An arginine on a loop of the target, a TetR family transcriptional regulator from Alphaproteobacteria, offered a binder both a positive charge and a long aliphatic stem to lean on. The starting design, a 65-residue minibinder, met it with helix 2 and laid helix 1 along a largely nonpolar surface nearby. All structures and binding effects described here were model predictions, and experiments might show otherwise.

Target sequence: MPHMSYDVIAEHAGLTRQLIRYHYPEPDELMLDLCDMIASIYRDVLISTAGSLQGAARVDAFLDFYFDLLDGTPKPRDDKVYDAMMSLTASSPELKLRLGEQYRMIGQVLAHEFAVQYPDLDQQGAEELSWLFVCLMYGHWKMVAALGYDESHRVISRRAMDRLIRSYCAESSDGAARVKVFGRPTA

Starting design: MKKKNDITLRKMILAAALILILEELIDEADDEEEKRTLKKQINYVQKLQEKFYKKYEEDEEEEDE

Predicted starting complex, target first:
């Protein structure tokens, strides 16, 4: 996370440093609320996009958006902001939980869309696909943000999702060991 | 004191912080397409900040005695 001075924030917002410290005496609280604000930007874009689409086109648009492949609807370029927030989870259990719930919510929306749009897909398969998507999406942008790999790799991960969807639709998930998707270890 | 003003002020602070982070990312970017994308996101957040500022002014006017 880039270091932010309350003086610079105050100047930009047309407020005083003292007013900012009154509302955010702890920088960690500001970071948590910032995390929530970024998530709401994604939500607003997806609601606007999904309202105009139906069927498998909604799923495709959802997947394309998160890989920055959706024409006319660019993904927010906050991958370095998210990478910095992930580093802070080592010292902030609250941020760790907040980010984890945001990724879980993305997965839950996608699992619902899979279950509705692919009738041959069982519930466990839809949930597994949602987990795999979150891992591929996170992993791609982590490679870009933290290690400087080229964004053009996004097509590899996006095409892998198509292959995974076809595979899950062609196979039953019966008999596989069950894992609670987005489950957390017990404390 | 004025809890609805407090909520709006927090949103103004957060929008400013996000814009500043995005501007730093533009300064570090090597690719012109990346810079263009970041500028579009800054413009989106600036529009949100304008909405928050307008709401803050409306709340202040309603609370004047």
């Amino acid at each position: 996370m880039p270091h932010m001075s309350y003086d610079v924030i105050a100047e930009h917002a047309g407020l005083t440093r003292q007013l900012i410290r009154y509302h955010y005496p702890e920088p960690d609280e500001l970071m948590l609320d910032l995390c929530d604000m970024i998530a709401s930007i994604y939500r607003d874009v997806l609601i606007s996009t999904a309202g105009s689409l139906q069927g498998a086109a909604r799923v495709d648009a959802f997947l394309d958006f998160y890989f920055d492949l959706l024409d006319g609807t660019p993904k927010p370029r906050d991958d370095k902001v998210y990478d910095a927030m992930m580093s802070l989870t080592a010292s902030s259990p609250e941020l760790k939980l907040r980010l984890g719930e945001q990724y879980r919510m993305i997965g839950q929306v996608l699992a619902h869309e899979f279950a509705v749009q692919y009738p041959d897909l069982d519930q466990q398969g839809a949930e597994e696909l949602s987990w795999l998507f979150v891992c591929l999406m996170y992993g791609h942008w982590k490679m870009v943000a933290a290690l400087g790999y080229d964004e053009s790799h996004r097509v590899i991960s996006r095409r892998a999702m198509d292959r995974l969807i076809r595979s899950y639709c062609a196979e039953s998930s019966d008999g596989a060991a069950r894992v609670k998707v987005f489950g957390r270890p017990t404390a | 004191m004025k809890k609805k003003n407090d909520i709006t002020l927090r949103k103004m602070i957060l929008a400013a912080a996000l814009i500043l982070i995005l501007e730093e990312l533009i300064d570090e970017a090597d690719d012109e397409e990346e810079k263009r994308t970041l500028k579009k996101q800054i413009n989106y957040v600036q529009k949100l900040q304008e909405k928050f500022y307008k709401k803050y002014e409306e709340d202040e006017e309603e609370e004047d005695e």

Substitutions refer to the binder. Each trial was made on, and compared with, the best design so far, called the baseline.

In trial 1, L38F left predicted binding essentially unchanged. The phenylalanine in helix 2 rested against that arginine, target R77, as the leucine had. Elsewhere, binder F52 gained contact with target M37, and binder I21 lost target M1.

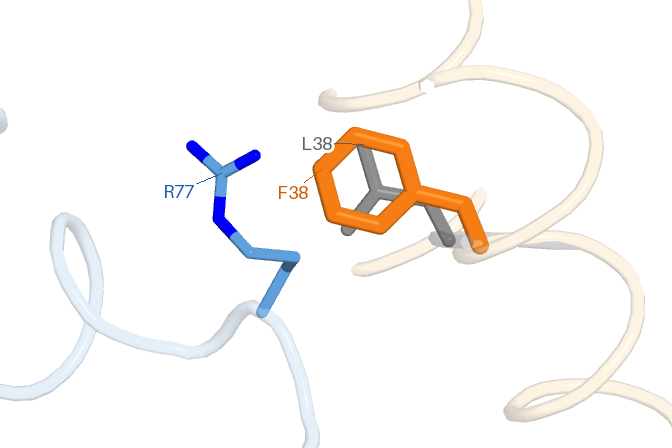
L38F beside target R77, with the old side chain gray, the new one orange and target residues blue. Throughout, dashed lines are the polar contacts of just the one model drawn; the description keeps to bonds found in a majority of the models.

Trial 2, L38E, was predicted to destabilize the complex. Glutamate might have paired with target R77, but it only grazed that residue and formed no salt bridge. The position probably suited a bulky, uncharged side chain better.

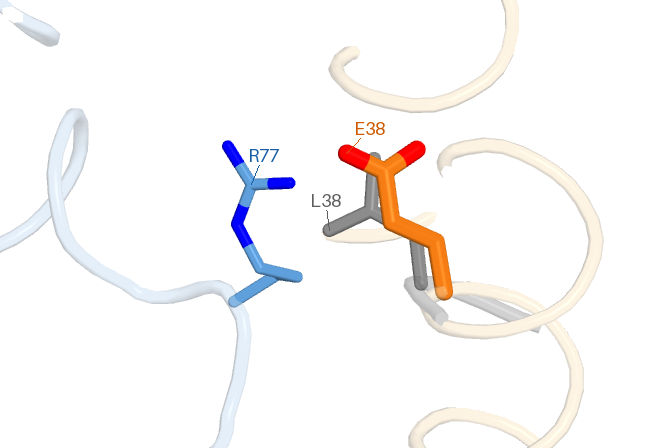
L38E and target R77.

With D6E/A15E/E34V in trial 3, predicted binding was much weaker. No reliable pose emerged, so only the old contacts offered clues. Binder D6 had lain against target H23, A15 had brushed target M37, and E34 had formed a salt bridge with target R77 while close to the like-charged target E151. Removing that bridge or placing an acid beside methionine could each have contributed.

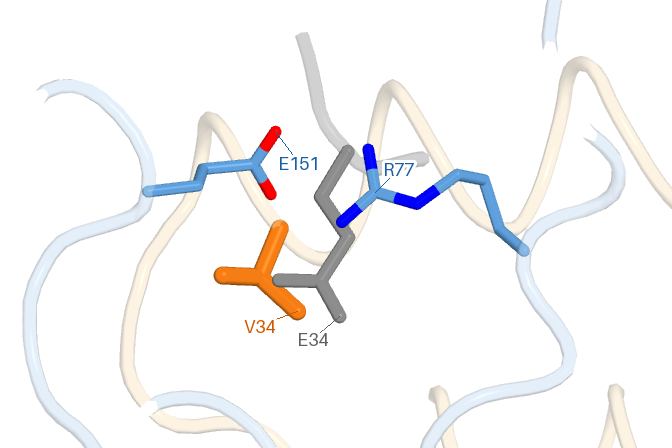
E34V with target R77 and E151.

Trial 4 combined L14Y/L18M and was predicted to destabilize the complex greatly. The binder could not be placed with confidence. In helix 1, L14 had nestled among target Y24, L30, D33, L34 and M37, and L18 had touched target I38. Tyrosine may have crowded the enclosed site at position 14, although the methionine's effect was not separated.

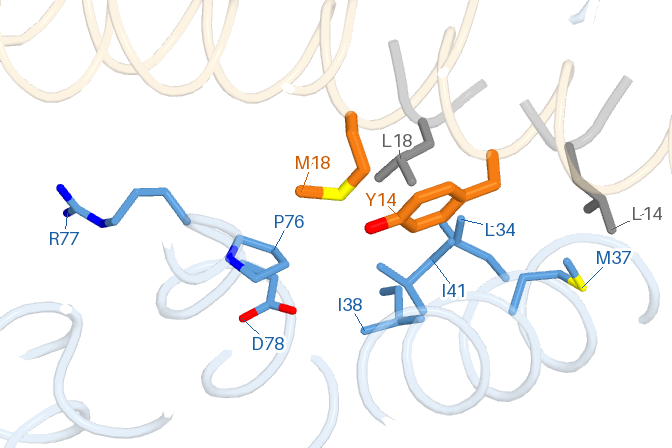
L14Y/L18M with target L34, M37, I38, I41 and P76–D78.

Predicted binding stayed about level with Q41M in trial 5. The glutamine in helix 2 had contacted target P76 and R77 and hydrogen-bonded to the R77 backbone. Methionine gave up R77 and lay against target I41 and P76, so nonpolar contact apparently offset the lost bond.

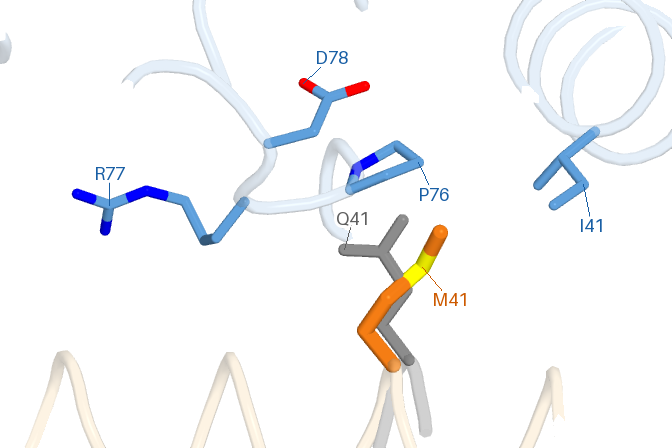
Q41M with target I41, P76, R77 and D78.

In trial 6, A16S was predicted to stabilize the complex. The alanine in helix 1 had sat against target H12 and A13. Serine kept both contacts and added hydrogen bonds to H12 and the A13 backbone. Its hydroxyl likely helped by reaching polar partners with little added bulk. This variant became the baseline.

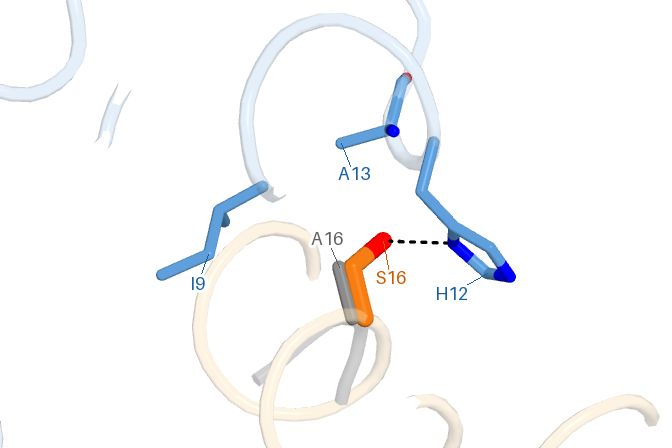
A16S with target I9, H12 and A13.

L38Y, in trial 7, made little difference to predicted binding. Where leucine had packed against target R77, tyrosine only skimmed R77 and K80, and binder E34 lost its contact and salt bridge with R77. The contacts did not explain why these losses cost so little.

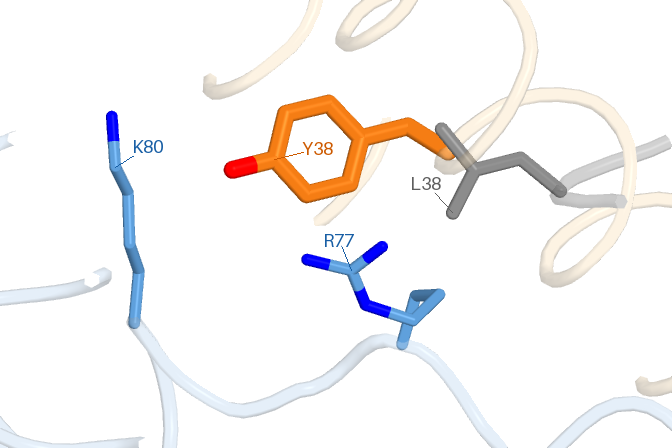
L38Y with target R77 and K80.

Trial 8 introduced L9K/R10F/A17K, and predicted binding became far weaker. The variant had no dependable pose. Binder L9 had touched target L15, L19 and H23, while R10 had lain against target H23 and Y24 and formed a salt bridge with target D33. A17 had lightly met target M4, I9 and L30. Two lysines facing mostly nonpolar surface and the loss of the bridge were all plausible causes.

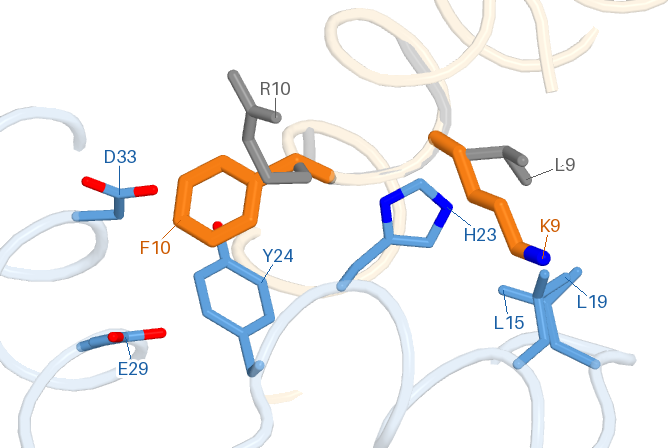
R10F and L9K, with the variant laid onto the earlier design's pose, near target L15, L19, H23, Y24, E29 and D33.

L14F/L20M/E28L, in trial 9, was predicted to destabilize the complex severely. The binder's placement was uncertain. L14 had filled the site around target Y24 and L34, L20 had contacted target M4, V8, I9 and H12, and E28 had paired with target K80. As in trial 4, a ring at position 14 accompanied a large loss, suggesting limited room, but neither trial isolated it.

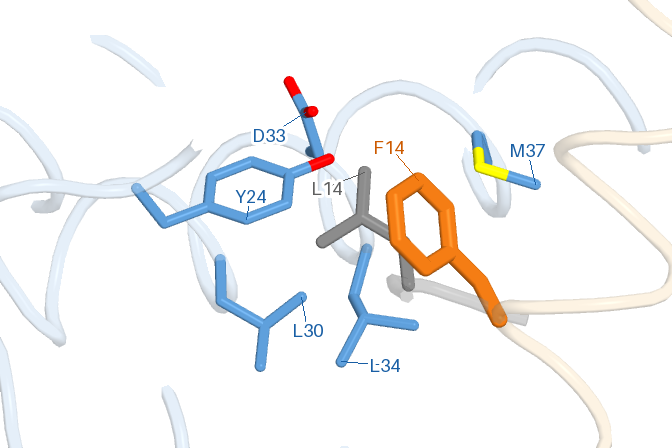
L14F with target Y24, L30, D33, L34 and M37.

For L25Y/T37S/L38Y in trial 10, predicted binding was stronger. In helix 1, L25 had touched only target K80, whereas tyrosine also reached target P2 and V81 and hydrogen-bonded to the K80 backbone. S37 kept threonine's contact with target R77 and added a hydrogen bond to it, and Y38 packed there as leucine had. Binder A17 settled against target I9, while binder E34 stopped packing against R77. Because L38Y alone had been neutral, the gain probably arose from the other substitutions or the combination. All three entered the baseline.

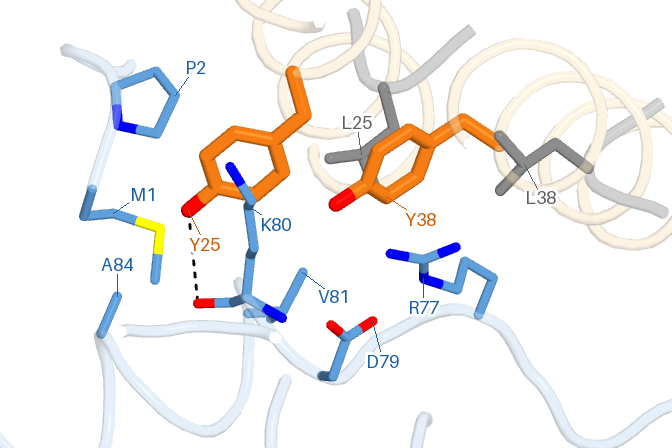
L25Y and L38Y with target M1, P2, R77, D79, K80, V81 and A84.

The pair L18Y/K40F in trial 11 was predicted to stabilize the complex. Binder L18 had contacted target M37 and I38; tyrosine kept I38 and exchanged M37 for target L34 and I41. In helix 2, K40 had lacked a steady partner, whereas phenylalanine lay against target P74. Both rings plausibly covered more nonpolar surface, though their shares could not be distinguished. Both were carried forward.

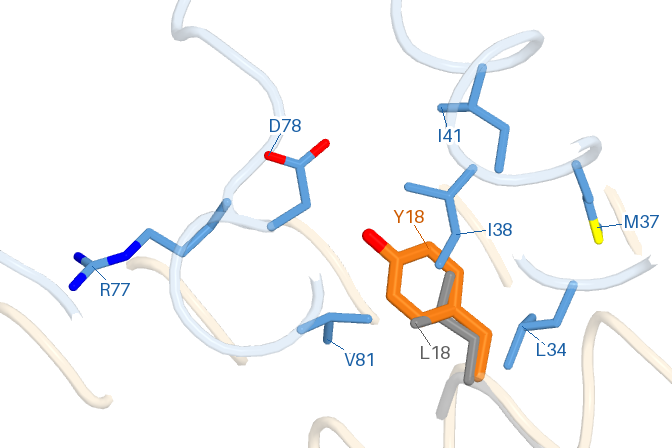
L18Y with target L34, M37, I38, I41, R77, D78 and V81.

Trial 12, D31N, had no appreciable effect on predicted binding. Neither aspartate nor asparagine at this binder loop position made lasting contact with the target, which probably explained why the charge mattered little.

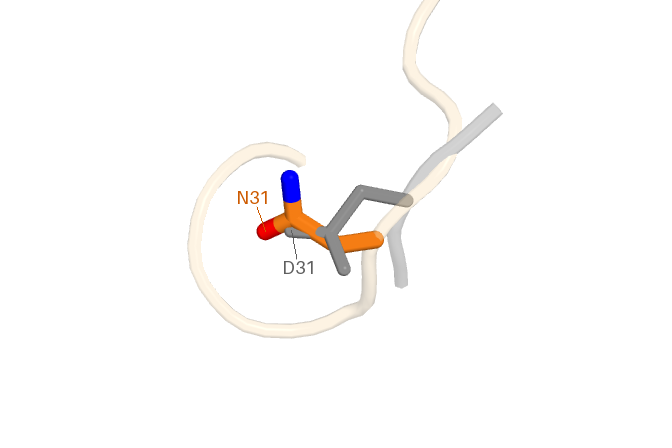
D31N, with no target residue close enough to be drawn.

A17L/D31N/E65S, in trial 13, gave predicted binding comparable to the baseline. Binder A17 had touched target I9, and leucine extended to target M4, L30 and L34 as well. Positions 31 and 65 had no steady partners before or after. Binder E24 gained target M4, but L14 lost target L30 and Y25 lost its hydrogen bond to the target K80 backbone. These losses may have cancelled the added packing.

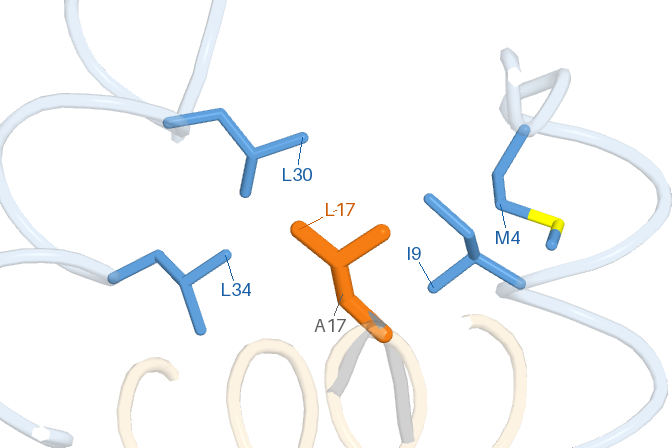
A17L with target M4, I9, L30 and L34.

With E23K in trial 14, predicted binding held roughly steady. The glutamate in helix 1 had no consistent partner, and lysine scarcely reached target H12. Binder Y18 gained a hydrogen bond to target D78, while binder E34 lost its salt bridge with target R77 and, along with binder D31, came near the like-charged target E151. Position 23 itself appeared peripheral.

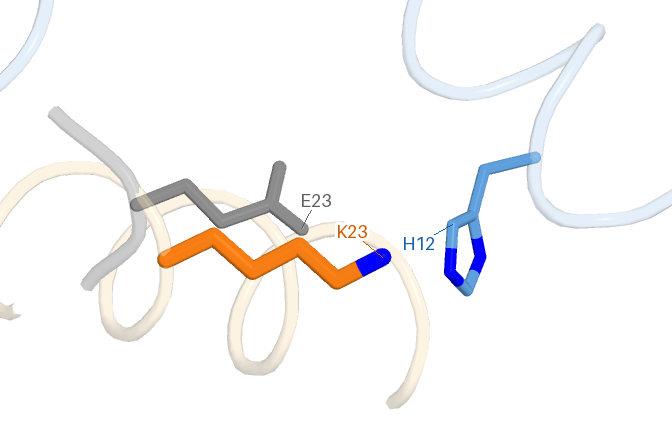
E23K and target H12.

In trial 15, E24A/E60V was predicted neither to stabilize nor to destabilize the complex noticeably. Alanine preserved the contact of binder E24 with target P2, suggesting that the carboxylate added little. Position 60 in helix 2 had no steady target contact as either residue.

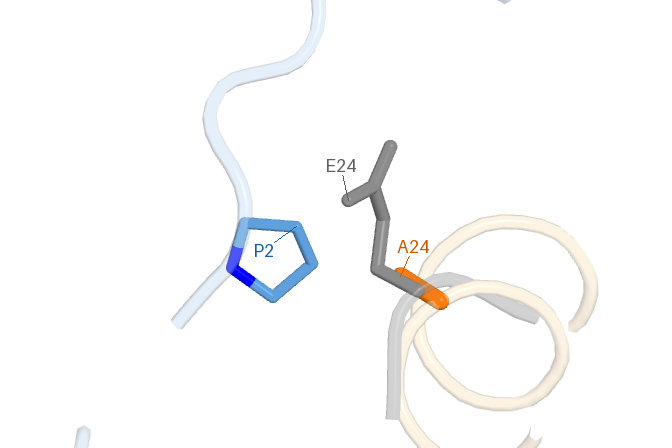
E24A and target P2.

The best design overall came from trial 11 and carried A16S/L18Y/L25Y/T37S/L38Y/K40F. Its predicted binding was far stronger than that of the starting design, and its interface was modelled with confidence.

Final design: MKKKNDITLRKMILASAYILILEEYIDEADDEEEKRSYKFQINYVQKLQEKFYKKYEEDEEEEDE

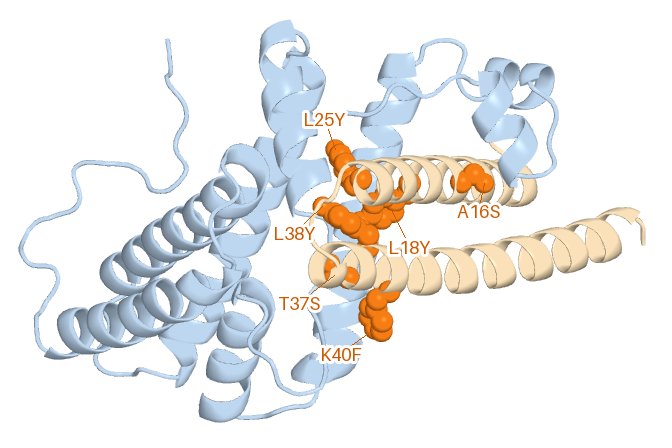
The whole final complex, with the target pale blue, the binder pale orange and side chains that differ from the start shown as orange spheres.

For this target, the predictions favored an aliphatic face on binder helix 1, with L9, I13, L14 and L20 covering the surface from target V8 to M37. They favored a small hydrogen-bonding side chain at binder position 16, beside target H12 and A13, the only gain traced to a single substitution. In combinations, they favored tyrosine at binder position 18 against target L34, I38 and I41, tyrosine at 25 against target P2, K80 and V81, and phenylalanine at 40 against target P74. Around target R77, the preferred binder had serine at 37, a bulky uncharged residue at 38 and the original glutamate at 34.

The predictions argued against glutamate at binder position 38. Less certainly, because these came only in groups, they also argued against rings at 14, charges at 9, 15 and 17, and nonpolar replacements for the binder's salt-bridging R10, E28 and E34.